Mutating an antibody Fv against a Streptomyces WYL domain protein

The target was a WYL domain-containing protein from Streptomyces: MRHHTRHAIHTTLQATEAIAHAALSHLHLIRYTLTRAAQTGRTVRIQYVAEDAAATVRDIDPQDVRRSKAGDWYVRAYDYLRDAARSFRLDRIAALETA

The starting Fv, numbered sequentially along each chain: VH: EVQLVESGGGLVQPGGSLRLSCAASGFTFSRYSMNWVRQAPGKGLEWVGEIQPESRGGTTHYAESVKGRFTISRDDSKNSLYLQMNSLKTEDTAVYYCARLRDLGRNYETGEVGDPPWGQGTTVTVSS VL: DIVMTQTPLSLSVTPGQPASISCKSSQSLEEEERIQSLNWVLQKPGQSPQRLIYEASDRVSGVPDRFSGSGSGTDFTLKISRVEAEDVGVYYCMQDFNRYTFGQGTKLEIK

The predicted pose of the binder on its target:
């Protein structure tokens, strides 16, 4: 009982840590890719899920990757879909590819 | 160092035309959206319009007060921004600035965010 | 069009005393959650405008920490904790949420 319960808790912690590590790796890859695109003036295609759950695919020209005071990573970018500058939260980027 | 220098201002009669220029240096001009902002004597700042880089199709947007009369253009190979003003009115009398506005600069070595450049302005006077 | 309304339009402050300027927008300037597209710009006498604050509360490099911005949505405030002689000029709020609109300006004078 005690050993089985401790094993189950340990396995759950390992799975939680793996999920957190994968999320951090995803965020790091997106940060890196967007930062490089900003530095080199390259266009990136993103699949973006906005706060209201609206999903879009759009091309953007990243300008600067920043961290908000609330701790969220976001990118200031030119948005070809809106023909305007906009900010996009990195954790809402479902997929990213260099266009 | 980053510089923006406006020129081409002068005295013009109502209904006339004038072309302003802005020479840019010290940054990669072709990567930035550019703007014209004006300030009438004793008044506040008023946005006139913006133009995207040629790589973004050079698209333009204007304040309603100048739409149809003013045309913004750029030549990225010459680091130059232009404002063609037609059908000028007395209320167009102002100092005209060129500026980047939203696209701030980051120094990735220090993490600091720099102040985008504004020019020193060029004066347009529309008077009979 | 987003209308930006500043109060007061003129402010006379004794050196060393605080100053506060309010800016209200006709619609929310919040982008994609908690990112505020609001800037504070200073035009000193005889000079071109210069940015002090971006995203409502972040100082541009080199701006003294006596300048602080706050607010969200439609209500924003610039505070100067201890006004100095070099702070004289006209302060504008500027939205960069949908193109650009400036407030009317607040003239700061030393008394």
């Amino acid at each position: 009982m005690r050993h089985h319960t401790r094993h189950a808790i340990h396995t759950t912690l390992q799975a939680t840590e793996a999920i957190a590590h994968a999320a951090l790796s995803h965020l790091h890859l997106i940060r890196y890719t967007l930062t490089r695109a900003a530095q080199t003036g390259r266009t990136v295609r993103i699949q973006y899920v906005a706060e209201d759950a609206a999903a879009t695919v759009r091309d953007i020209d990243p300008q600067d990757v920043r961290r908000s005071k609330a701790g969220d990573w976001y990118v200031r970018a030119y948005d070809y879909l809106r023909d305007a500058a906009r900010s996009f939260r990195l954790d809402r980027i479902a997929a990213l590819e260099t266009a | 160092e980053v510089q923006l220098v406006e020129s081409g201002g002068g005295l013009v009669q109502p209904g006339g035309s004038l072309r302003l220029s802005c020479a840019a240096s010290g940054f990669t001009f072709s990567r930035y959206s550019m703007n014209w902002v004006r300030q009438a004597p004793g008044k506040g700042l008023e946005w006139v319009g913006e133009i995207q880089p040629e790589s973004r199709g050079g698209t333009t947007h204007y304040a309603e007060s100048v739409k149809g009369r003013f045309t913004i253009s750029r030549d990225d190979s010459k680091n130059s921004l232009y404002l063609q003003m037609n059908s000028l009115k007395t209320e167009d009398t102002a100092v005209y600035y060129c500026a980047r506005l939203r696209d701030l600069g980051r120094n990735y070595e220090t993490g600091e965010v720099g102040d985008p450049p504004w020019g020193q302005g060029t004066t347009v006077t529309v008077s009979s | 069009d987003i209308v930006m309304t500043q109060t007061p339009l003129s402010l006379s402050v004794t050196p060393g005393q605080p100053a506060s300027i309010s800016c209200k927008s006709s619609q929310s300037l919040e982008e994609e959650e908690r990112i505020q597209s609001l800037n504070w710009v200073l035009q000193k006498p005889g000079q071109s405008p210069q940015r002090l604050i971006y995203e409502a509360s972040d100082r541009v490099s080199g701006v003294p920490d006596r300048f602080s911005g706050s607010g969200s949505g439609t209500d924003f405030t610039l505070k100067i904790s201890r006004v100095e002689a070099e702070d004289v000029g006209v302060y504008y709020c500027m939205q960069d949420f949908n193109r650009y609109t400036f407030g009317q300006g607040t003239k700061l004078e030393i008394k």

All structures and binding effects described here were computed, not measured.

1. The first mutant carried light-chain p.Glu31Asp/p.Glu33Asp. Glu31 had hydrogen-bonded to target Ser87, and Glu33 had formed salt bridges with target Arg89 and Arg92. The binder bearing both was predicted to fall far below the starting design, our initial baseline. No reliable pose emerged. Aspartate keeps the charge but is shorter, so reach may have mattered at either position or both.

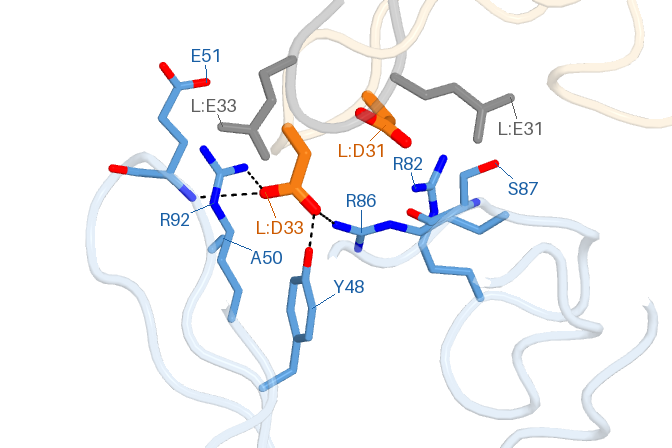
Light-chain p.Glu31Asp/p.Glu33Asp, with old side chains gray, new ones orange, and target residues including Glu51, Ser87 and Arg92 blue. Each close-up shows one of several predicted models, with close polar atoms joined by dashes; the text goes by what most predictions agree on, which may be fewer bonds.

2. Light-chain p.Glu31His changed only the glutamate bonded to target Ser87. With it in place, the modelled binder appeared to underperform the baseline badly. Its placement was uncertain, but histidine probably could not replace a carboxylate on this arginine-rich surface.

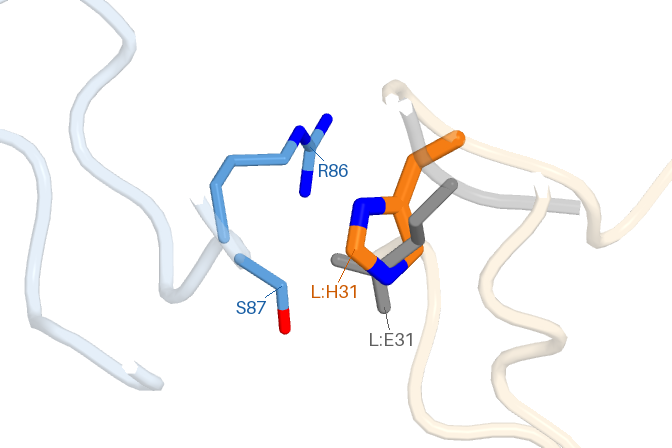
Light-chain p.Glu31His with target Arg86 and Ser87.

3. Light-chain p.Phe97Trp enlarged a residue that had no consistent contact with the target. With tryptophan, the predicted grip was about the same, and the baseline stood. A hydrogen bond to target Arg86 appeared, but it used the binder's backbone, suggesting that the larger ring added little.

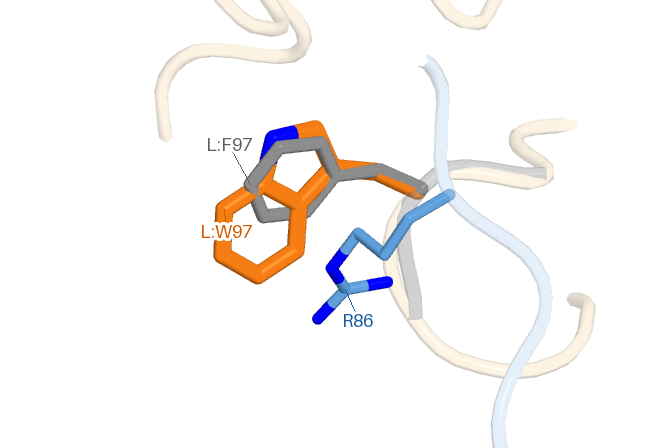
Light-chain p.Phe97Trp with target Arg86.

4. Heavy-chain p.Arg56Asn replaced an arginine that had paired with target Asp61 and lain against Tyr78 and Tyr80. The binder bearing it was predicted to do far worse than the baseline. It could not be placed with confidence; short, neutral asparagine presumably sacrificed both the salt bridge and the packing.

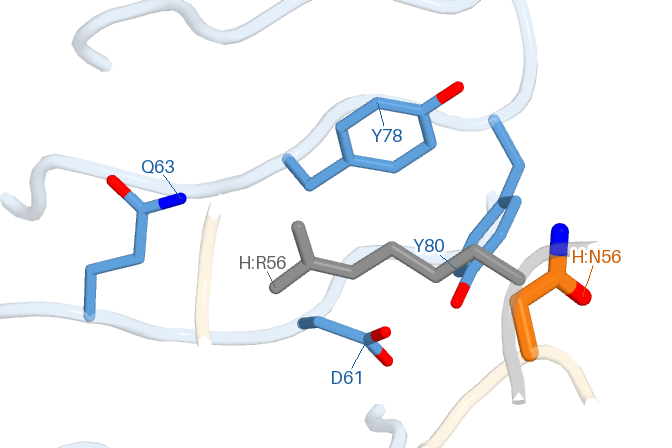
Heavy-chain p.Arg56Asn with target Asp61, Tyr78 and Tyr80.

5. Light-chain p.Glu32Ile put a hydrophobic residue where glutamate had hydrogen-bonded to target Tyr48. With it in place, the modelled binder appeared to underperform the baseline. Isoleucine only grazed target Glu51, and heavy-chain hydrogen bonds to target Arg76, Asp83 and Ser87 vanished. The polar contact may have helped seat the whole Fv.

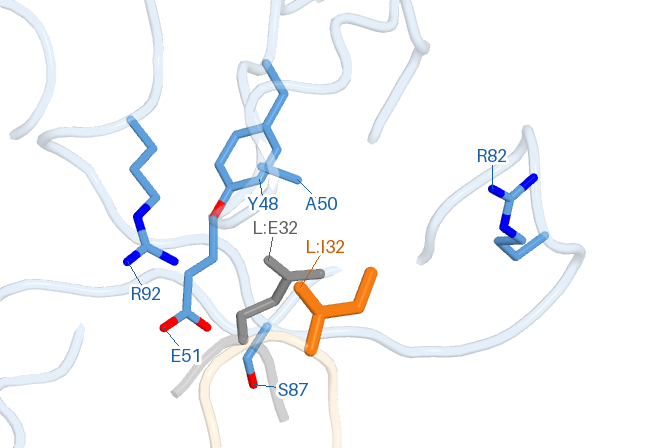
Light-chain p.Glu32Ile with target residues including Tyr48, Glu51 and Arg82.

6. Heavy-chain p.Ser55Arg lengthened a CDR-H2 residue that had just brushed target Tyr80. With arginine, this binder was predicted to grip better, and it became the baseline. Arg55 hydrogen-bonded to target Thr43 and Tyr80 and joined heavy-chain Arg56 in pairing with target Asp61. Its length and charge likely engaged partners that serine could not.

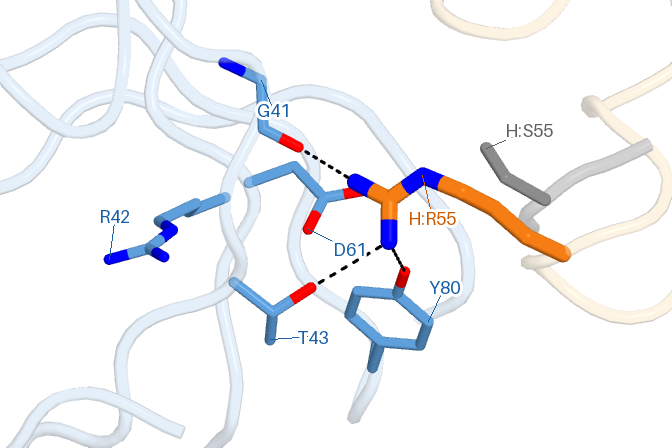
Heavy-chain p.Ser55Arg with target Thr43, Asp61 and Tyr80.

7. Light-chain p.Glu31His/p.Asp96Pro replaced residues that had bonded to the backbone of target Ser87 and paired with target Arg76, respectively. The binder bearing both fell far behind the baseline in the predictions. No dependable pose was found. Histidine had already been costly alone, so proline's share was unclear.

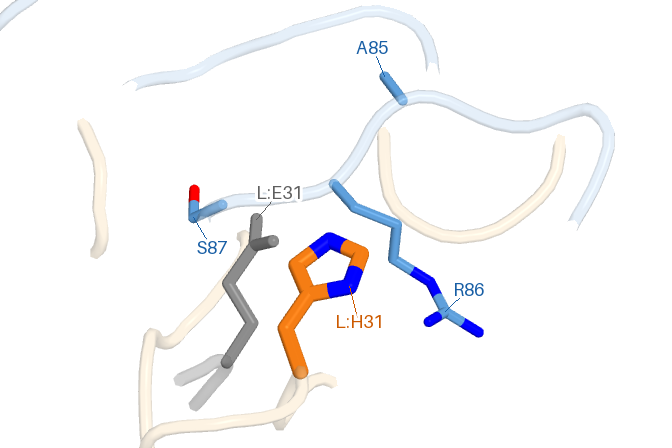
Light-chain p.Glu31His with target Ala85, Arg86 and Ser87.

8. Light-chain p.Asp96Gly removed only the CDR-L3 side chain paired with target Arg76. With glycine in place, computed binding appeared much weaker than the baseline's. The pose was uncertain, but the missing salt bridge was a likely cause, perhaps along with a floppier loop.

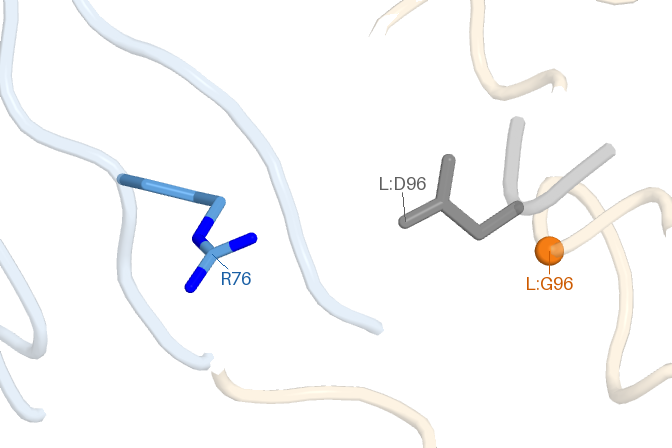
Light-chain p.Asp96Gly with target Arg76.

9. Light-chain p.Glu55Lys reversed the charge of a CDR-L2 residue that had bridged target Arg66 and Arg76 and hydrogen-bonded to Tyr74. With lysine, this binder was expected to grip far worse. It lacked a convincing pose, plausibly because the target's arginines repelled the new positive charge.

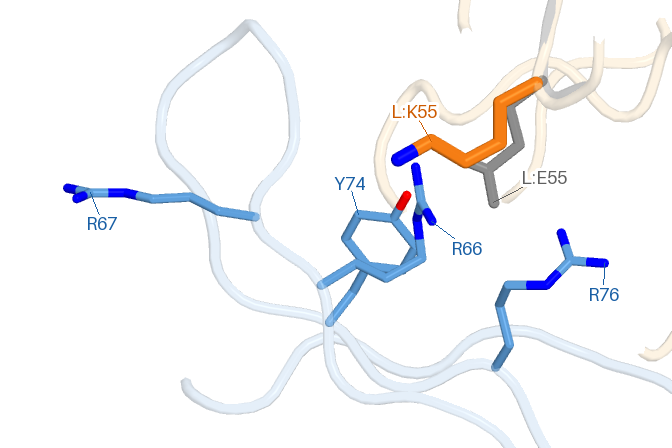
Light-chain p.Glu55Lys, laid onto the earlier design's pose, with target Arg66, Tyr74 and Arg76.

10. Light-chain p.Ile35Leu reshaped a side chain resting against target Tyr74. The binder bearing it was predicted to perform like the baseline, which was kept. Leucine rested on the same ring, so either hydrophobic shape seemed adequate, although light-chain Glu55 lost its bonds to target Arg66 and Tyr74.

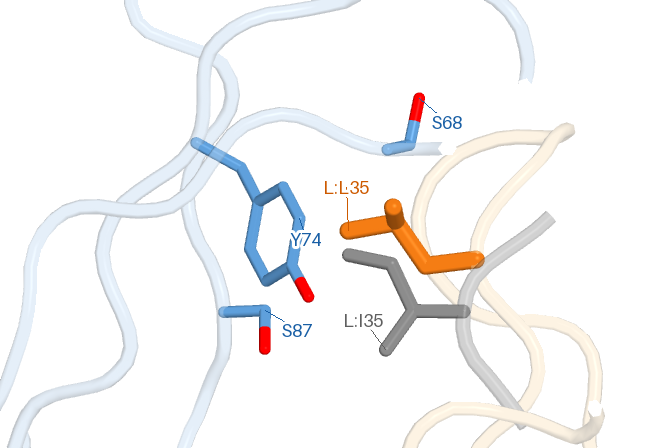
Light-chain p.Ile35Leu with target Ser68, Tyr74 and Ser87.

11. Heavy-chain p.Arg102Glu reversed a charge in CDR-H3. The arginine had touched target Ala85, hydrogen-bonded to Ser87, and bonded through its backbone to the similarly charged target Arg76. With glutamate in place, the modelled binder appeared to outbind the baseline and replaced it. Glu102 hydrogen-bonded to target Gln63, while light-chain Glu31 gained a salt bridge to target Arg76. Relief from repulsion probably outweighed the lost bonds.

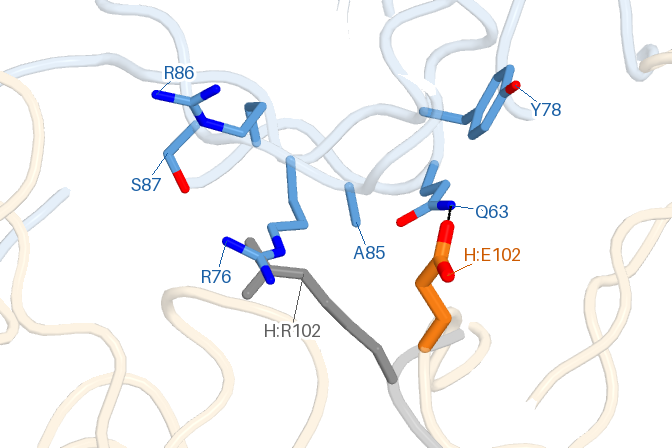
Heavy-chain p.Arg102Glu with target Gln63, Arg76, Ala85 and Ser87.

12. Heavy-chain p.Gln52Lys altered a residue lying against target Tyr78. With lysine, the predicted grip was far worse. Lys52 still met that ring and also touched target Asp83, which lost its packing with heavy-chain Thr59. These modest shifts did not explain so large a drop.

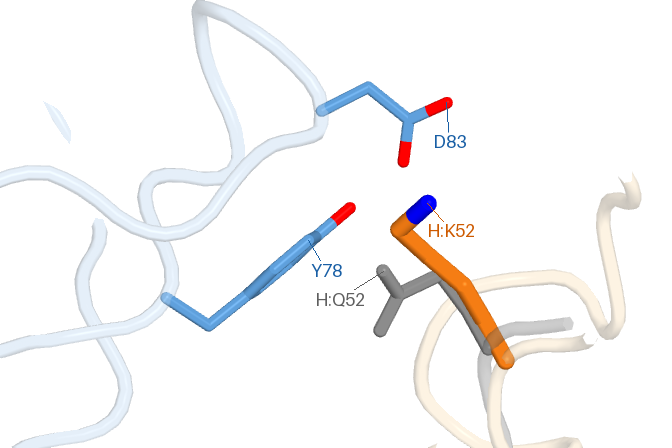
Heavy-chain p.Gln52Lys with target Tyr78 and Asp83.

13. Heavy-chain p.Arg56Tyr put a ring where arginine had contacted target Asp61, Tyr78 and Tyr80. The binder bearing it was predicted to underperform the baseline by a wide margin. Tyrosine kept those neighbours but offered Asp61 a hydrogen bond instead of a salt bridge. Together with the asparagine mutant, this suggested that the position needed positive charge.

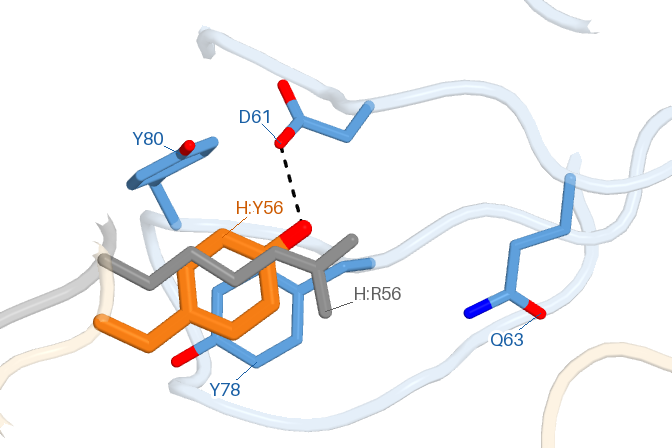
Heavy-chain p.Arg56Tyr with target Asp61, Tyr78 and Tyr80.

14. Heavy-chain p.Tyr108Trp enlarged a ring that had leaned on target Thr35 and Gln39 and hydrogen-bonded to Asp64. With it in place, the modelled binder appeared to match the baseline, so tyrosine stayed. Tryptophan added contact with Ala38 on the same target helix but lost the hydrogen bond, possibly an even trade.

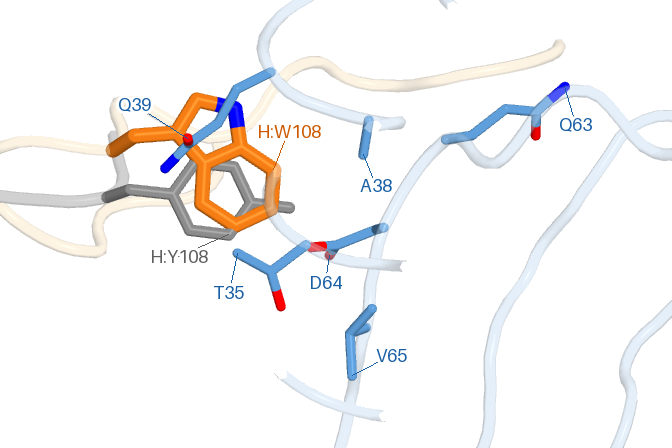
Heavy-chain p.Tyr108Trp with target Thr35, Ala38, Gln39 and Asp64.

15. Light-chain p.Arg34Gly removed a side chain that had touched target Ala70 and paired with Asp72. With glycine, this binder was predicted to grip about the same, and the baseline was unchanged. Gly34 made no lasting contact, but light-chain Glu31 and Glu33 gained interactions that may have compensated.

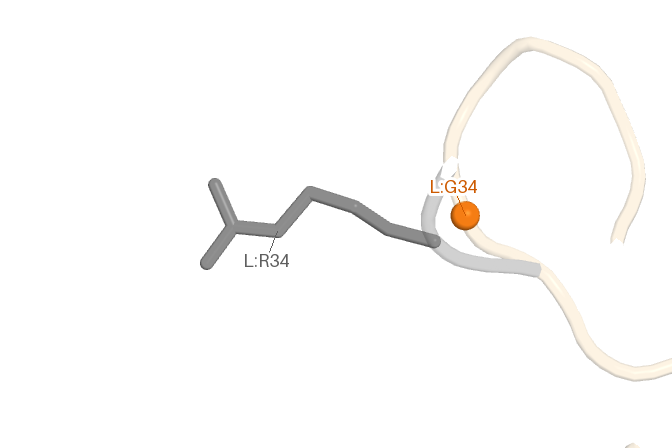
Light-chain p.Arg34Gly, with the old binder laid onto the new pose and no target residue near enough to draw.

16. This mutant combined heavy-chain p.Arg106Phe/light-chain p.Ser37Tyr. Arg106 had paired with target Asp64 while sitting near positively charged target Arg66; Ser37 had scarcely reached target Arg76. The binder bearing both outperformed the baseline in the predictions and took its place. Phe106 lay against target Asp64 and Arg66, while Tyr37 rested on target Arg86 and hydrogen-bonded to the Ser87 backbone. Less repulsion and new packing could each have helped, but neither mutation was tested alone.

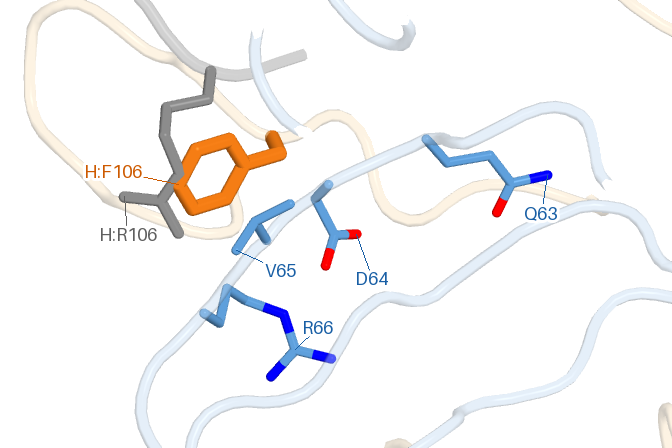
Heavy-chain p.Arg106Phe with target Gln63, Asp64, Val65 and Arg66.

17. Heavy-chain p.Val113Glu placed an acid where valine had skimmed target Arg66. With it in place, computed binding appeared to match the baseline, and valine was retained. The glutamate found no stable partner, which suggested that an opposite charge nearby was not enough.

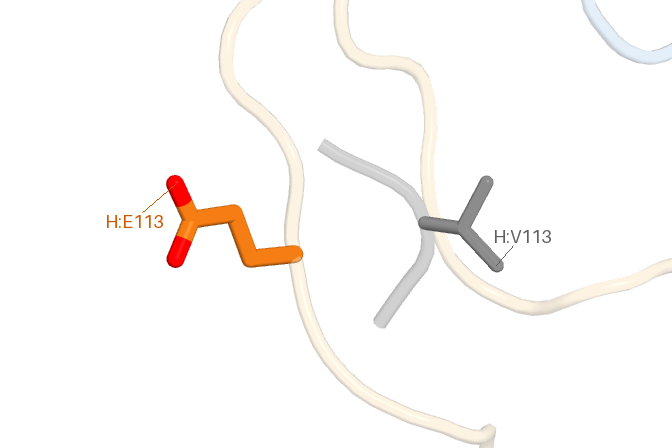
Heavy-chain p.Val113Glu, with the old binder laid onto the new pose and no target residue near enough to draw.

18. Heavy-chain p.Glu102Arg restored the original residue where glutamate had contacted target Gln63, Arg76 and Tyr78. With arginine, this binder was predicted to grip far worse. It regained the hydrogen bond to target Ser87 but lost the one to Gln63 and again sat beside target Arg76, supporting the idea of charge repulsion.

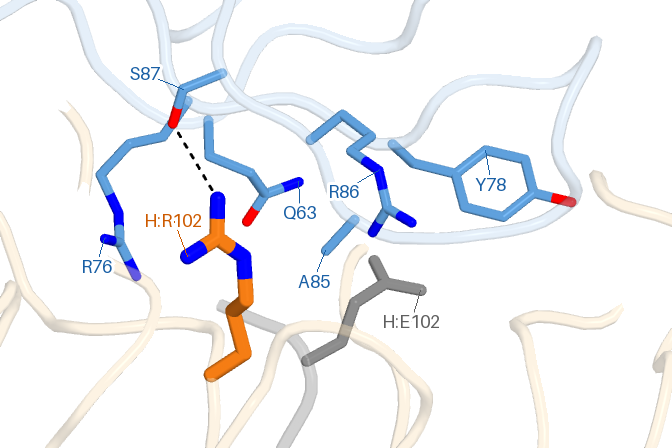
Heavy-chain p.Glu102Arg with target Gln63, Arg76, Tyr78 and Ser87.

The best design was mutant 16, which carried heavy-chain p.Ser55Arg/p.Arg102Glu/p.Arg106Phe and light-chain p.Ser37Tyr. It was predicted to bind far better than the starting Fv, with a confidently modelled interface.

Its sequence: VH: EVQLVESGGGLVQPGGSLRLSCAASGFTFSRYSMNWVRQAPGKGLEWVGEIQPERRGGTTHYAESVKGRFTISRDDSKNSLYLQMNSLKTEDTAVYYCARLEDLGFNYETGEVGDPPWGQGTTVTVSS VL: DIVMTQTPLSLSVTPGQPASISCKSSQSLEEEERIQYLNWVLQKPGQSPQRLIYEASDRVSGVPDRFSGSGSGTDFTLKISRVEAEDVGVYYCMQDFNRYTFGQGTKLEIK

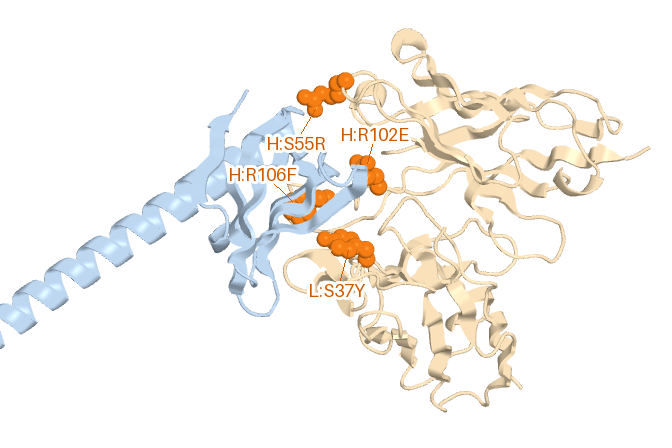
The final complex, with the target pale blue, the binder pale orange, and side chains that differ from the start as orange spheres.

Above all, the predictions favored matching the target's local charges. Around target Arg76, they favored acids at light-chain 55 and 96 and heavy-chain 102. They also favored glutamates at light-chain 31 and 32, which in the final model joined light-chain Glu33 in pairing with a cluster of target arginines: Arg58, Arg82, Arg86 and Arg92. Target Asp61 called for the opposite charge, supplied by arginines at heavy-chain 55 and 56.

Packing positions seemed more forgiving. Isoleucine or leucine at light-chain 35 suited target Tyr74, and tyrosine or tryptophan at heavy-chain 108 suited the target helix around Gln39. Heavy-chain Phe106 and light-chain Tyr37 were favored as a pair.

The predictions argued against positive charge beside target Arg76, lysine at heavy-chain 52, neutral replacements for heavy-chain Arg56 or light-chain Glu31, Glu32 and Asp96, and shortening light-chain Glu31 and Glu33 together.